# Designing a minibinder against FapR

The target is the transcription factor FapR from Bacillota.

Target sequence: MTRESVNKIKRQRNLTRLLESDPFLTDEDLAHILKVSVQTIRLDRMELKIPELKERLKNVARGAGLQLRTLSGEELVGELVDLDVGKSGMSILTVTPAMTLSKTRIVRGHHLFAQANSLAVAVIDAEAALTGIARVNFKRPVYRGEKVLAKAVIKIKKGNKYMVKVTSYVKDEVVFLGRFLIFAVPGEVIPR

Starting binder: SKFDEFFQEILNMMLNMLPGDGEQAKFSRKSFQELADGPKDDDLEAILAFQIEDDDRYGLSKEEKDEVIDLVIKEVKEFLKNN

In silico complex, binder last:
């Protein structure tokens, strides 16, 4: 076994460990962390049979989606990436050209609201949920191509009332904040 | 004043869910009545504090925000008592 073979084995173990703890690391992120080229990372992923970021996101979303109670995965705006029903959840929205104003490349605010509100509903441990109050702050413009990570946390639960805080980030910067009062309802609340 | 403007906004936020004969309004009134009838007003206070804790648009101190919360709770309870 050569020195280069040992270094490769160590690098590939580290790559696997990094992706197990944070499956959202890009090839560029991994290359920076492991101090190799992006091409080396891609070759390592191919040898280890580690899918591209898009597919890794789909796999995480599929697992989280099986836990949804209040809505289907198709009713969530964005991609669900973590869910602890009754406690918290996370989703990612990639801002496409269709979501933006053409002149400014700024996302239309209702996409950020829809991501946040649907995630707030998704974390509720009930058959159905109704949004009663939403108070939102748009902290800065979000531009075409940015990825918005929304984190929902149930802060207060009182009977059927849930106070859900959704904080949305681009990288490390807060771009949106929502505070939702959501009512959990029984599955048979409204016949017809 | 800024205090009065904020108070009116938060009061309207709460009261806009309660009046009416629709099923959503009845459900909201029942849900808030359960909080108002509970052993402690702390639950209504916590919900309101959660809603306003980072609202700095009016330049109010924490003490002024707490006073707004107390006044809003009083008005909501009066509405529920009379409706």
């Amino acid at each position: 076994m050569t020195r280069e073979s040992v270094n490769k084995i160590k690098r590939q173990r580290n790559l696997t460990r990094l992706l197990e703890s944070d499956p959202f690391l890009t090839d560029e992120d991994l290359a920076h962390i492991l101090k190799v080229s992006v091409q080396t990372i891609r070759l390592d992923r191919m040898e280890l049979k580690i899918p591209e970021l898009k597919e890794r996101l789909k796999n995480v979303a599929r697992g989280a989606g099986l836990q949804l109670r209040t809505l289907s995965g198709e009713e969530l705006v964005g991609e669900l990436v973590d869910l602890d029903v009754g406690k918290s959840g996370m989703s990612i929205l990639t801002v496409t050209p269709a979501m933006t104003l053409s002149k400014t490349r700024i996302v239309r605010g209702h996409h950020l609201f829809a991501q946040a509100n649907s995630l707030a509903v998704a974390v509720i441990d009930a058959e159905a949920a109704l949004t009663g109050i939403a108070r939102v702050n748009f902290k800065r413009p979000v531009y075409r191509g940015e990825k918005v990570l929304a984190k929902a946390v149930i802060k207060i639960k009182k009977g059927n009332k849930y106070m859900v805080k959704v904080t949305s980030y681009v990288k490390d910067e807060v771009v949106f904040l929502g505070r939702f009062l959501i009512f959990a309802v029984p599955g048979e609340v409204i016949p017809r | 004043s800024k205090f009065d403007e904020f108070f009116q906004e938060i009061l309207n936020m709460m009261l806009n869910m309660l009046p009416g004969d629709g099923e959503q309004a009845k459900f909201s009134r029942k849900s808030f009545q359960e909080l108002a009838d509970g052993p402690k007003d702390d639950d209504l206070e916590a919900i309101l504090a959660f809603q306003i804790e980072d609202d700095d648009r009016y330049g109010l101190s924490k003490e002024e925000k707490d006073e707004v919360i107390d006044l809003v709770i009083k008005e909501v309870k009066e509405f529920l008592k009379n409706n």

All structures and changes in binding here are computed predictions, not measurements.

## Round 1

Problem: What does Leu35Ile/Gln51Met do to the starting binder?

Solution: It is predicted to bind better and becomes the working design. In binder helix 3, Gln51 meets only the target's Arg135. Met51 keeps that backbone hydrogen bond and also reaches target Ile133, Arg179, Phe180 and Leu181, while the loop residue Ile35 largely withdraws from the target's lysines. A flexible, nonpolar methionine plausibly suits this strand surface, though neither edit is tested alone.

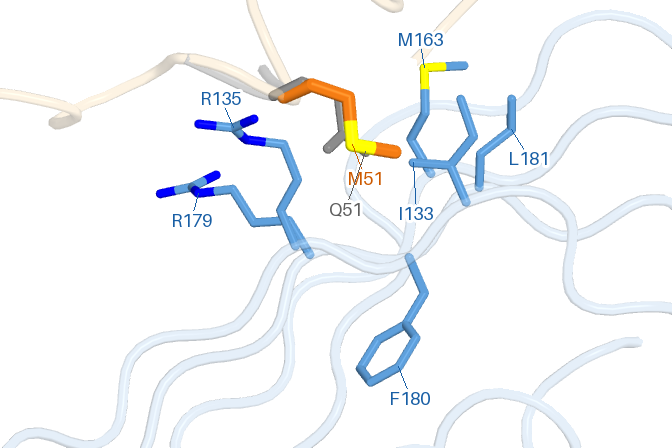
Gln51Met near target Ile133, Arg135 and Leu181, with the old side chain gray, the new one orange and target residues blue. These views use one predicted model apiece and draw its polar contacts as dashes; the discussion ignores those that don't recur across predictions.

## Round 2

Problem: How does Glu23Met/Glu34Val, in helix 2, compare?

Solution: It is a poorer predicted binder and is dropped. Glu23 rests against the target's Pro191, a contact Met23 lacks, and binder Phe32 loses target Phe183. Position 34 makes no lasting contact either way, although valine's weak helix preference could matter.

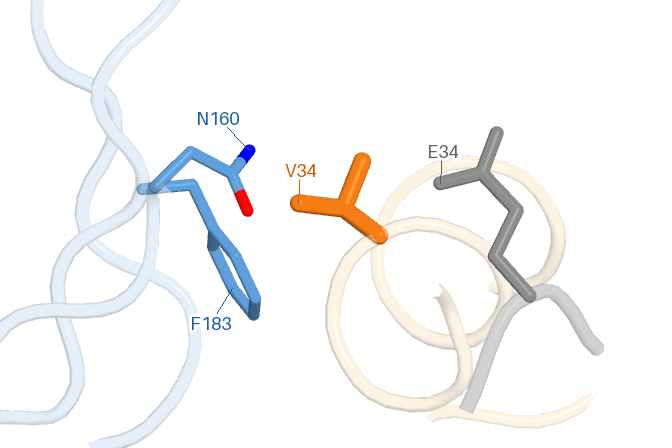
Glu34Val near target Asn160 and Phe183, with the old binder overlaid on the new pose.

## Round 3

Problem: What follows from Met13Leu/Glu23Asp?

Solution: A predicted loss, so the working design stands. Met13, in helix 1, lies against the target's Ile133 and Arg135, whereas Leu13 only grazes Arg135. Asp23 misses target Pro191. Both replacements may simply lack the reach.

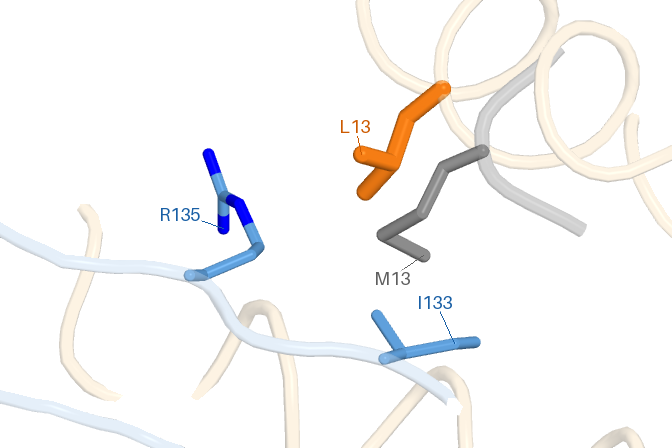
Met13Leu beside target Ile133 and Arg135.

## Round 4

Problem: How does helix 2 respond to Gln24Ala/Ser28Arg?

Solution: The pair is predicted to be advantageous and is kept. Ser28 only brushes the target's Phe183, but Arg28 settles against it, as a long side chain can on an aromatic ring. Position 24 stays marginal, while binder Met17 gains target Leu181 and binder Glu23 gains target Arg192. Either edit could contribute.

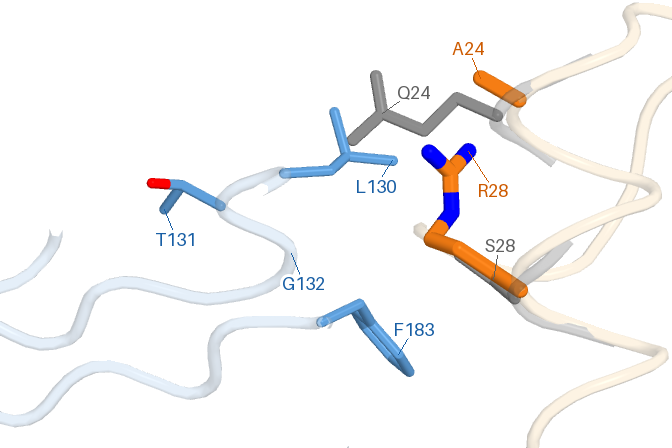
Gln24Ala/Ser28Arg near target Leu130, Thr131 and Phe183.

## Round 5

Problem: What is the effect of Phe27Tyr/Met51Phe?

Solution: Predicted binding is about the same, and neither edit is adopted. Tyr27 hydrogen-bonds to the target's Asn160 and Ala184 backbone, but gives up Phe27's contact with target Phe183, and binder Ser31 loses its own bond to Asn160. This looks like an even trade. Phe51 reproduces methionine's contacts.

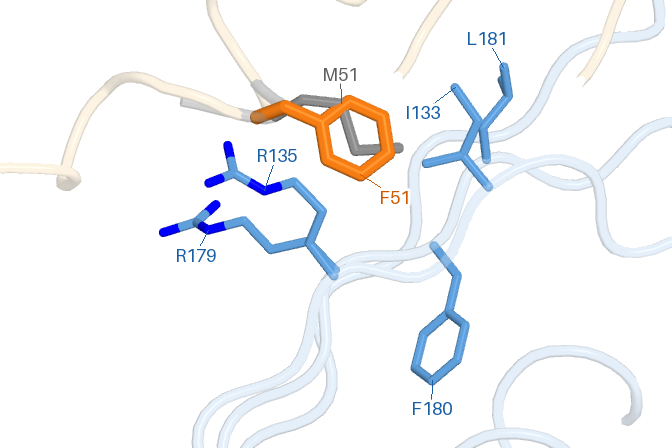
Met51Phe among target Ile133, Arg135, Arg179 and Leu181.

## Round 6

Problem: What happens with Pro39Lys/Lys40Leu, in helix 3?

Solution: A large predicted gain makes this the working design. Neither position consistently touches the target before or after, so contacts do not explain it. An effect on the binder's own fold is possible.

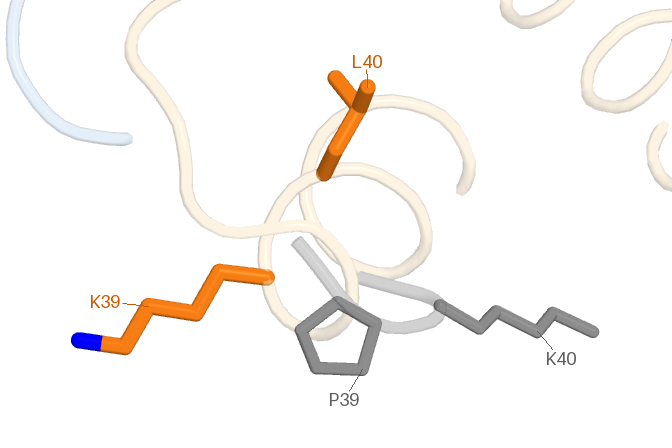
Pro39Lys/Lys40Leu, with the old binder overlaid on the new pose and no target residue close enough to draw.

## Round 7

Problem: Where does Phe27Leu/Asp54Ile lead?

Solution: The variant is predicted to bind far worse and is discarded. Phe27 had covered the target's Val185 and Pro186, and the loop residue Asp54 had formed a salt bridge with target Arg179. Losing the ring or the charge could be responsible, but the variant cannot be placed reliably, so its contacts are unknown.

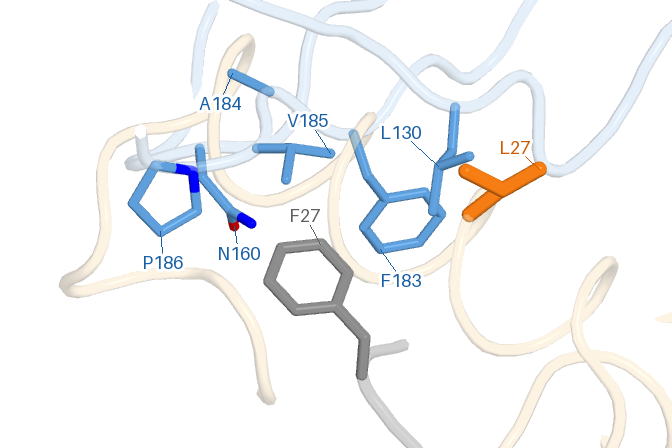
Phe27Leu near target Val185 and Pro186, with the variant overlaid on the earlier design's pose.

## Round 8

Problem: How does Arg28Tyr/Met51Phe fare?

Solution: It is predicted to be tolerated, with no clear change, and is not retained. Tyr28 keeps arginine's contact with the target's Phe183, adds Leu130 and Gly132, and hydrogen-bonds to the Thr131 backbone. Phe51 covers the same residues as methionine but loses the backbone bond to target Arg135. Extra contacts need not mean improvement.

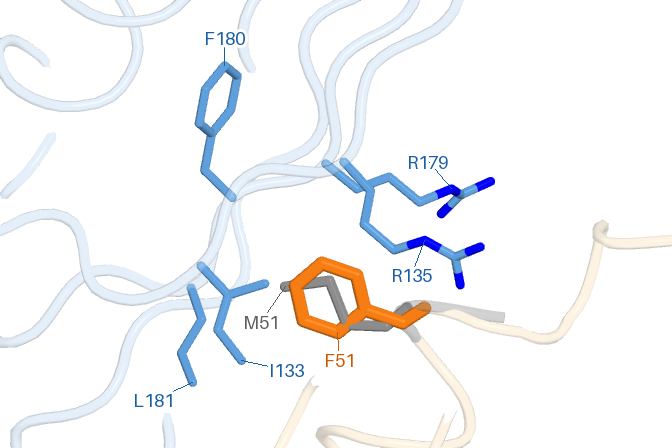
Met51Phe against target Ile133, Arg135, Phe180 and Leu181.

## Round 9

Problem: What comes of Met13Phe/Ser31Ala?

Solution: This much poorer predicted binder is set aside. Phe13 still meets the target's Ile133 and Arg135, but binder Met17 loses target Gly132, Leu181 and Phe183. In helix 2, Ala31 loses serine's hydrogen bonds to target Asn160 and Lys161 and its contact with Phe183. The missing hydroxyl or crowding by the new ring may be to blame.

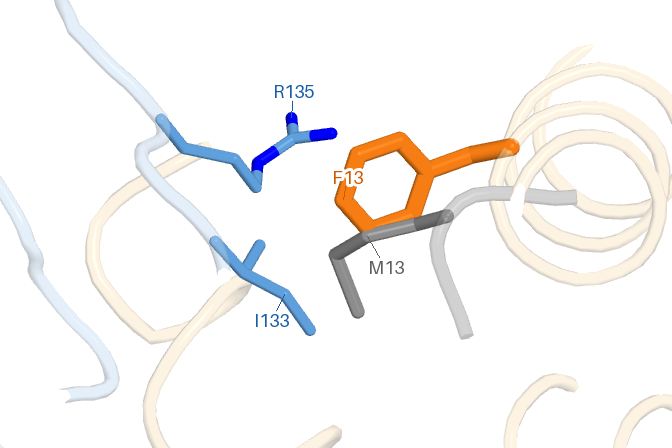
Met13Phe beside target Ile133 and Arg135.

## Round 10

Problem: What does Phe32Ala/Arg57Glu change?

Solution: It is predicted to be very damaging and is rejected. Phe32, in helix 2, contacts the target's Lys161 and Phe183, while alanine reaches neither. Glu57 removes a loop's positive charge near target Arg135 but forms no salt bridge. Any electrostatic relief is probably outweighed by the lost packing.

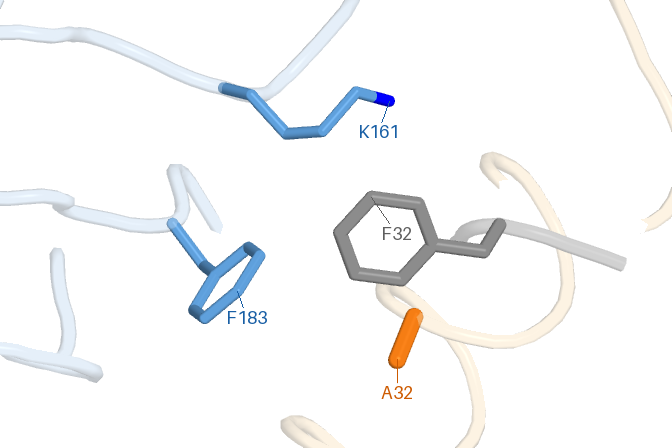
Phe32Ala near target Lys161 and Phe183.

## Round 11

Problem: How does the binder take Met14Lys/Glu53Leu?

Solution: The predicted loss is large, and the working design stays. Met14 had only skimmed the target's Ile133, while the loop residue Glu53 had paired with target Arg179. Leucine cannot make that salt bridge, a plausible cause, but the modelled complex is too uncertain to interpret.

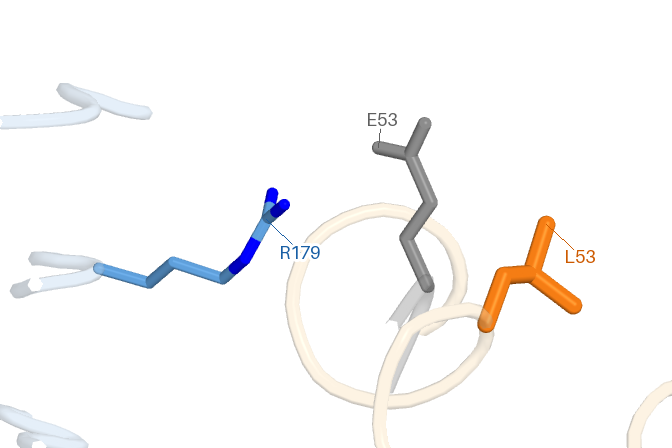
Glu53Leu near target Arg179, with the variant overlaid on the earlier design's pose.

## Round 12

Problem: What results from Arg28Asp/Ser31Asp?

Solution: The design is predicted to bind much worse and is not kept. Both positions lose the target's Phe183, Ser31's hydrogen bonds vanish, and binder Phe27 and Phe32 also shed contacts. Short, charged side chains probably make poor neighbours for this aromatic patch.

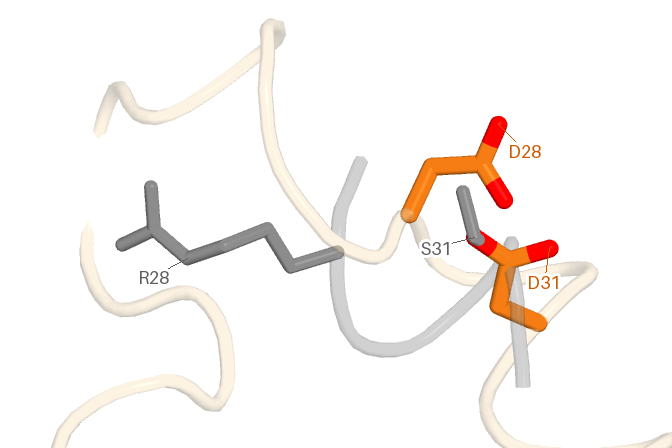
Arg28Asp/Ser31Asp, with the old binder overlaid on the new pose and no target residue close enough to draw.

## Round 13

Problem: What about Phe32Leu/Ile47Val?

Solution: It is a far poorer predicted binder and is dropped. Leu32 loses the target's Lys161 and Phe183, as alanine did. In helix 3, Val47 keeps target Met163 but loses Leu181. Both remain hydrophobic, suggesting that size and shape matter too.

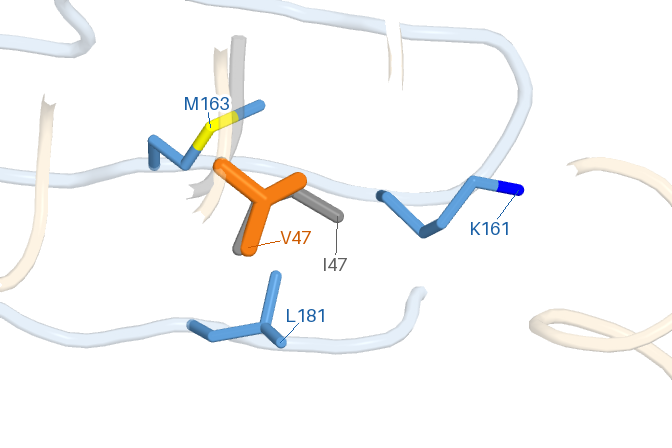
Ile47Val near target Met163 and Leu181.

## Round 14

Problem: How does Arg28Tyr/Ser31Val perform?

Solution: It is predicted to be strongly damaging and is discarded. Tyr28 again meets the target's Phe183 and bonds to the Thr131 backbone. Val31 retains Phe183 but loses serine's hydrogen bonds to target Asn160 and Lys161. Since Tyr28 was tolerated alongside Phe51, suspicion falls on Val31.

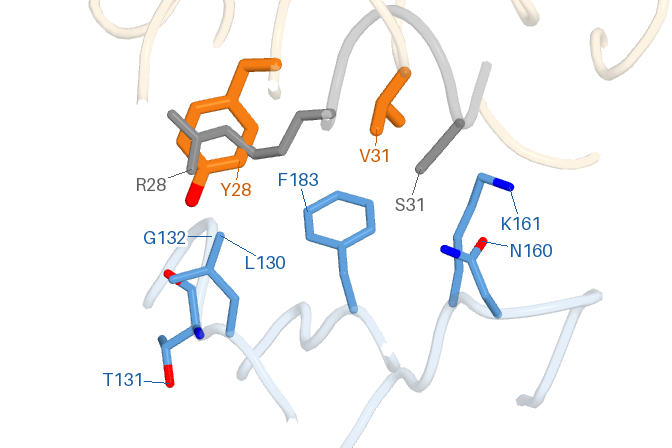
Arg28Tyr/Ser31Val near target Thr131, Asn160, Lys161 and Phe183.

## Round 15

Problem: What does Phe50Trp/Arg57Asn bring?

Solution: A large predicted loss leaves the working design in place. In helix 3, Trp50 keeps all of phenylalanine's contacts and adds the target's Ile156, which binder Ala46 loses. Asn57 removes the like charge near target Arg135. The contacts do not explain so large a drop, though tryptophan may be too bulky.

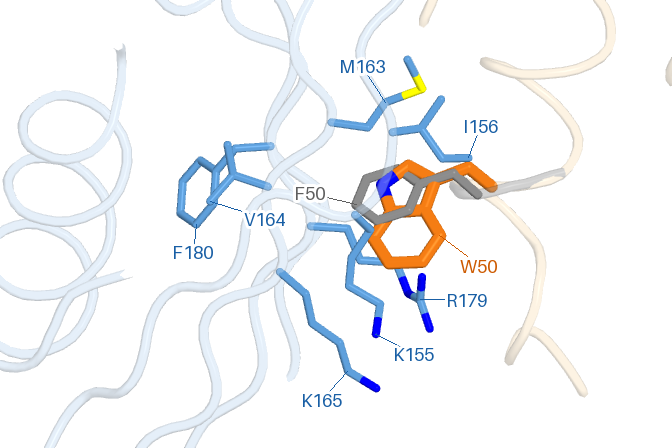
Phe50Trp among target Lys155, Ile156, Met163 and Arg179.

## Round 16

Problem: What is the effect of the loop edits Pro19Glu/Ala36Ser?

Solution: The variant is predicted to bind better and is carried forward. Neither position has a stable target contact before or after, and binder Met17 even loses target Leu181, so contacts leave the gain unexplained.

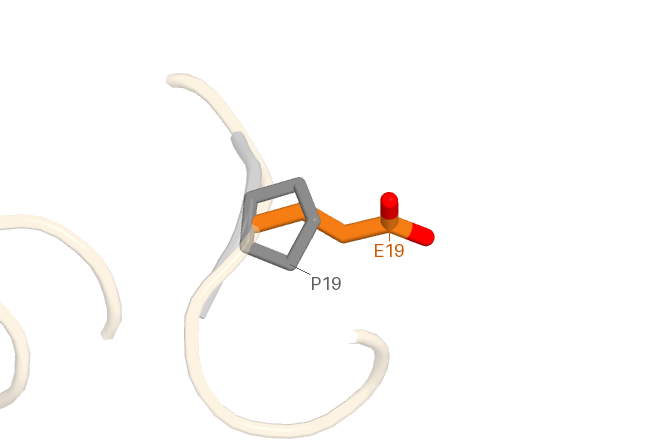
Pro19Glu, with no target residue close enough to draw.

## The final design

The best design carries the edits of rounds 1, 4, 6 and 16. It is predicted to bind far better than the start, with a confidently modelled interface.

Final binder: SKFDEFFQEILNMMLNMLEGDGEAAKFRRKSFQEISDGKLDDDLEAILAFMIEDDDRYGLSKEEKDEVIDLVIKEVKEFLKNN

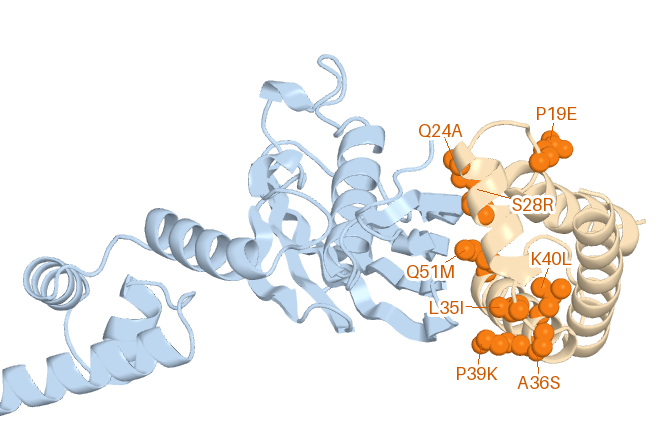
The final complex, with the target pale blue, the binder pale orange and side chains that differ from the start as orange spheres.

## What FapR wants from a binder

The predictions favor nonpolar coverage of the target's strands around Ile133, Met163, Leu181 and Phe183. The binder supplies methionines at 13 and 17, phenylalanines at 27, 32 and 50, isoleucine at 47, and methionine or phenylalanine at 51. Arginine or tyrosine at 28 can cover target Phe183, and tyrosine appears acceptable at 27.

Among polar contacts, they favor binder Ser31 bonding to target Asn160 and Lys161, Glu23 reaching target Pro191, and the acidic Glu53 and Asp54 facing target Arg179. Away from the interface, they favor Lys39/Leu40 and Glu19/Ser36, for unclear reasons.

Because edits come in pairs, individual blame is inferred. Still, the predictions argue against shrinking the nonpolar anchors, replacing Met13 or Ser31, enlarging Phe50, putting aspartates beside target Phe183, or removing the acids that pair with target Arg179.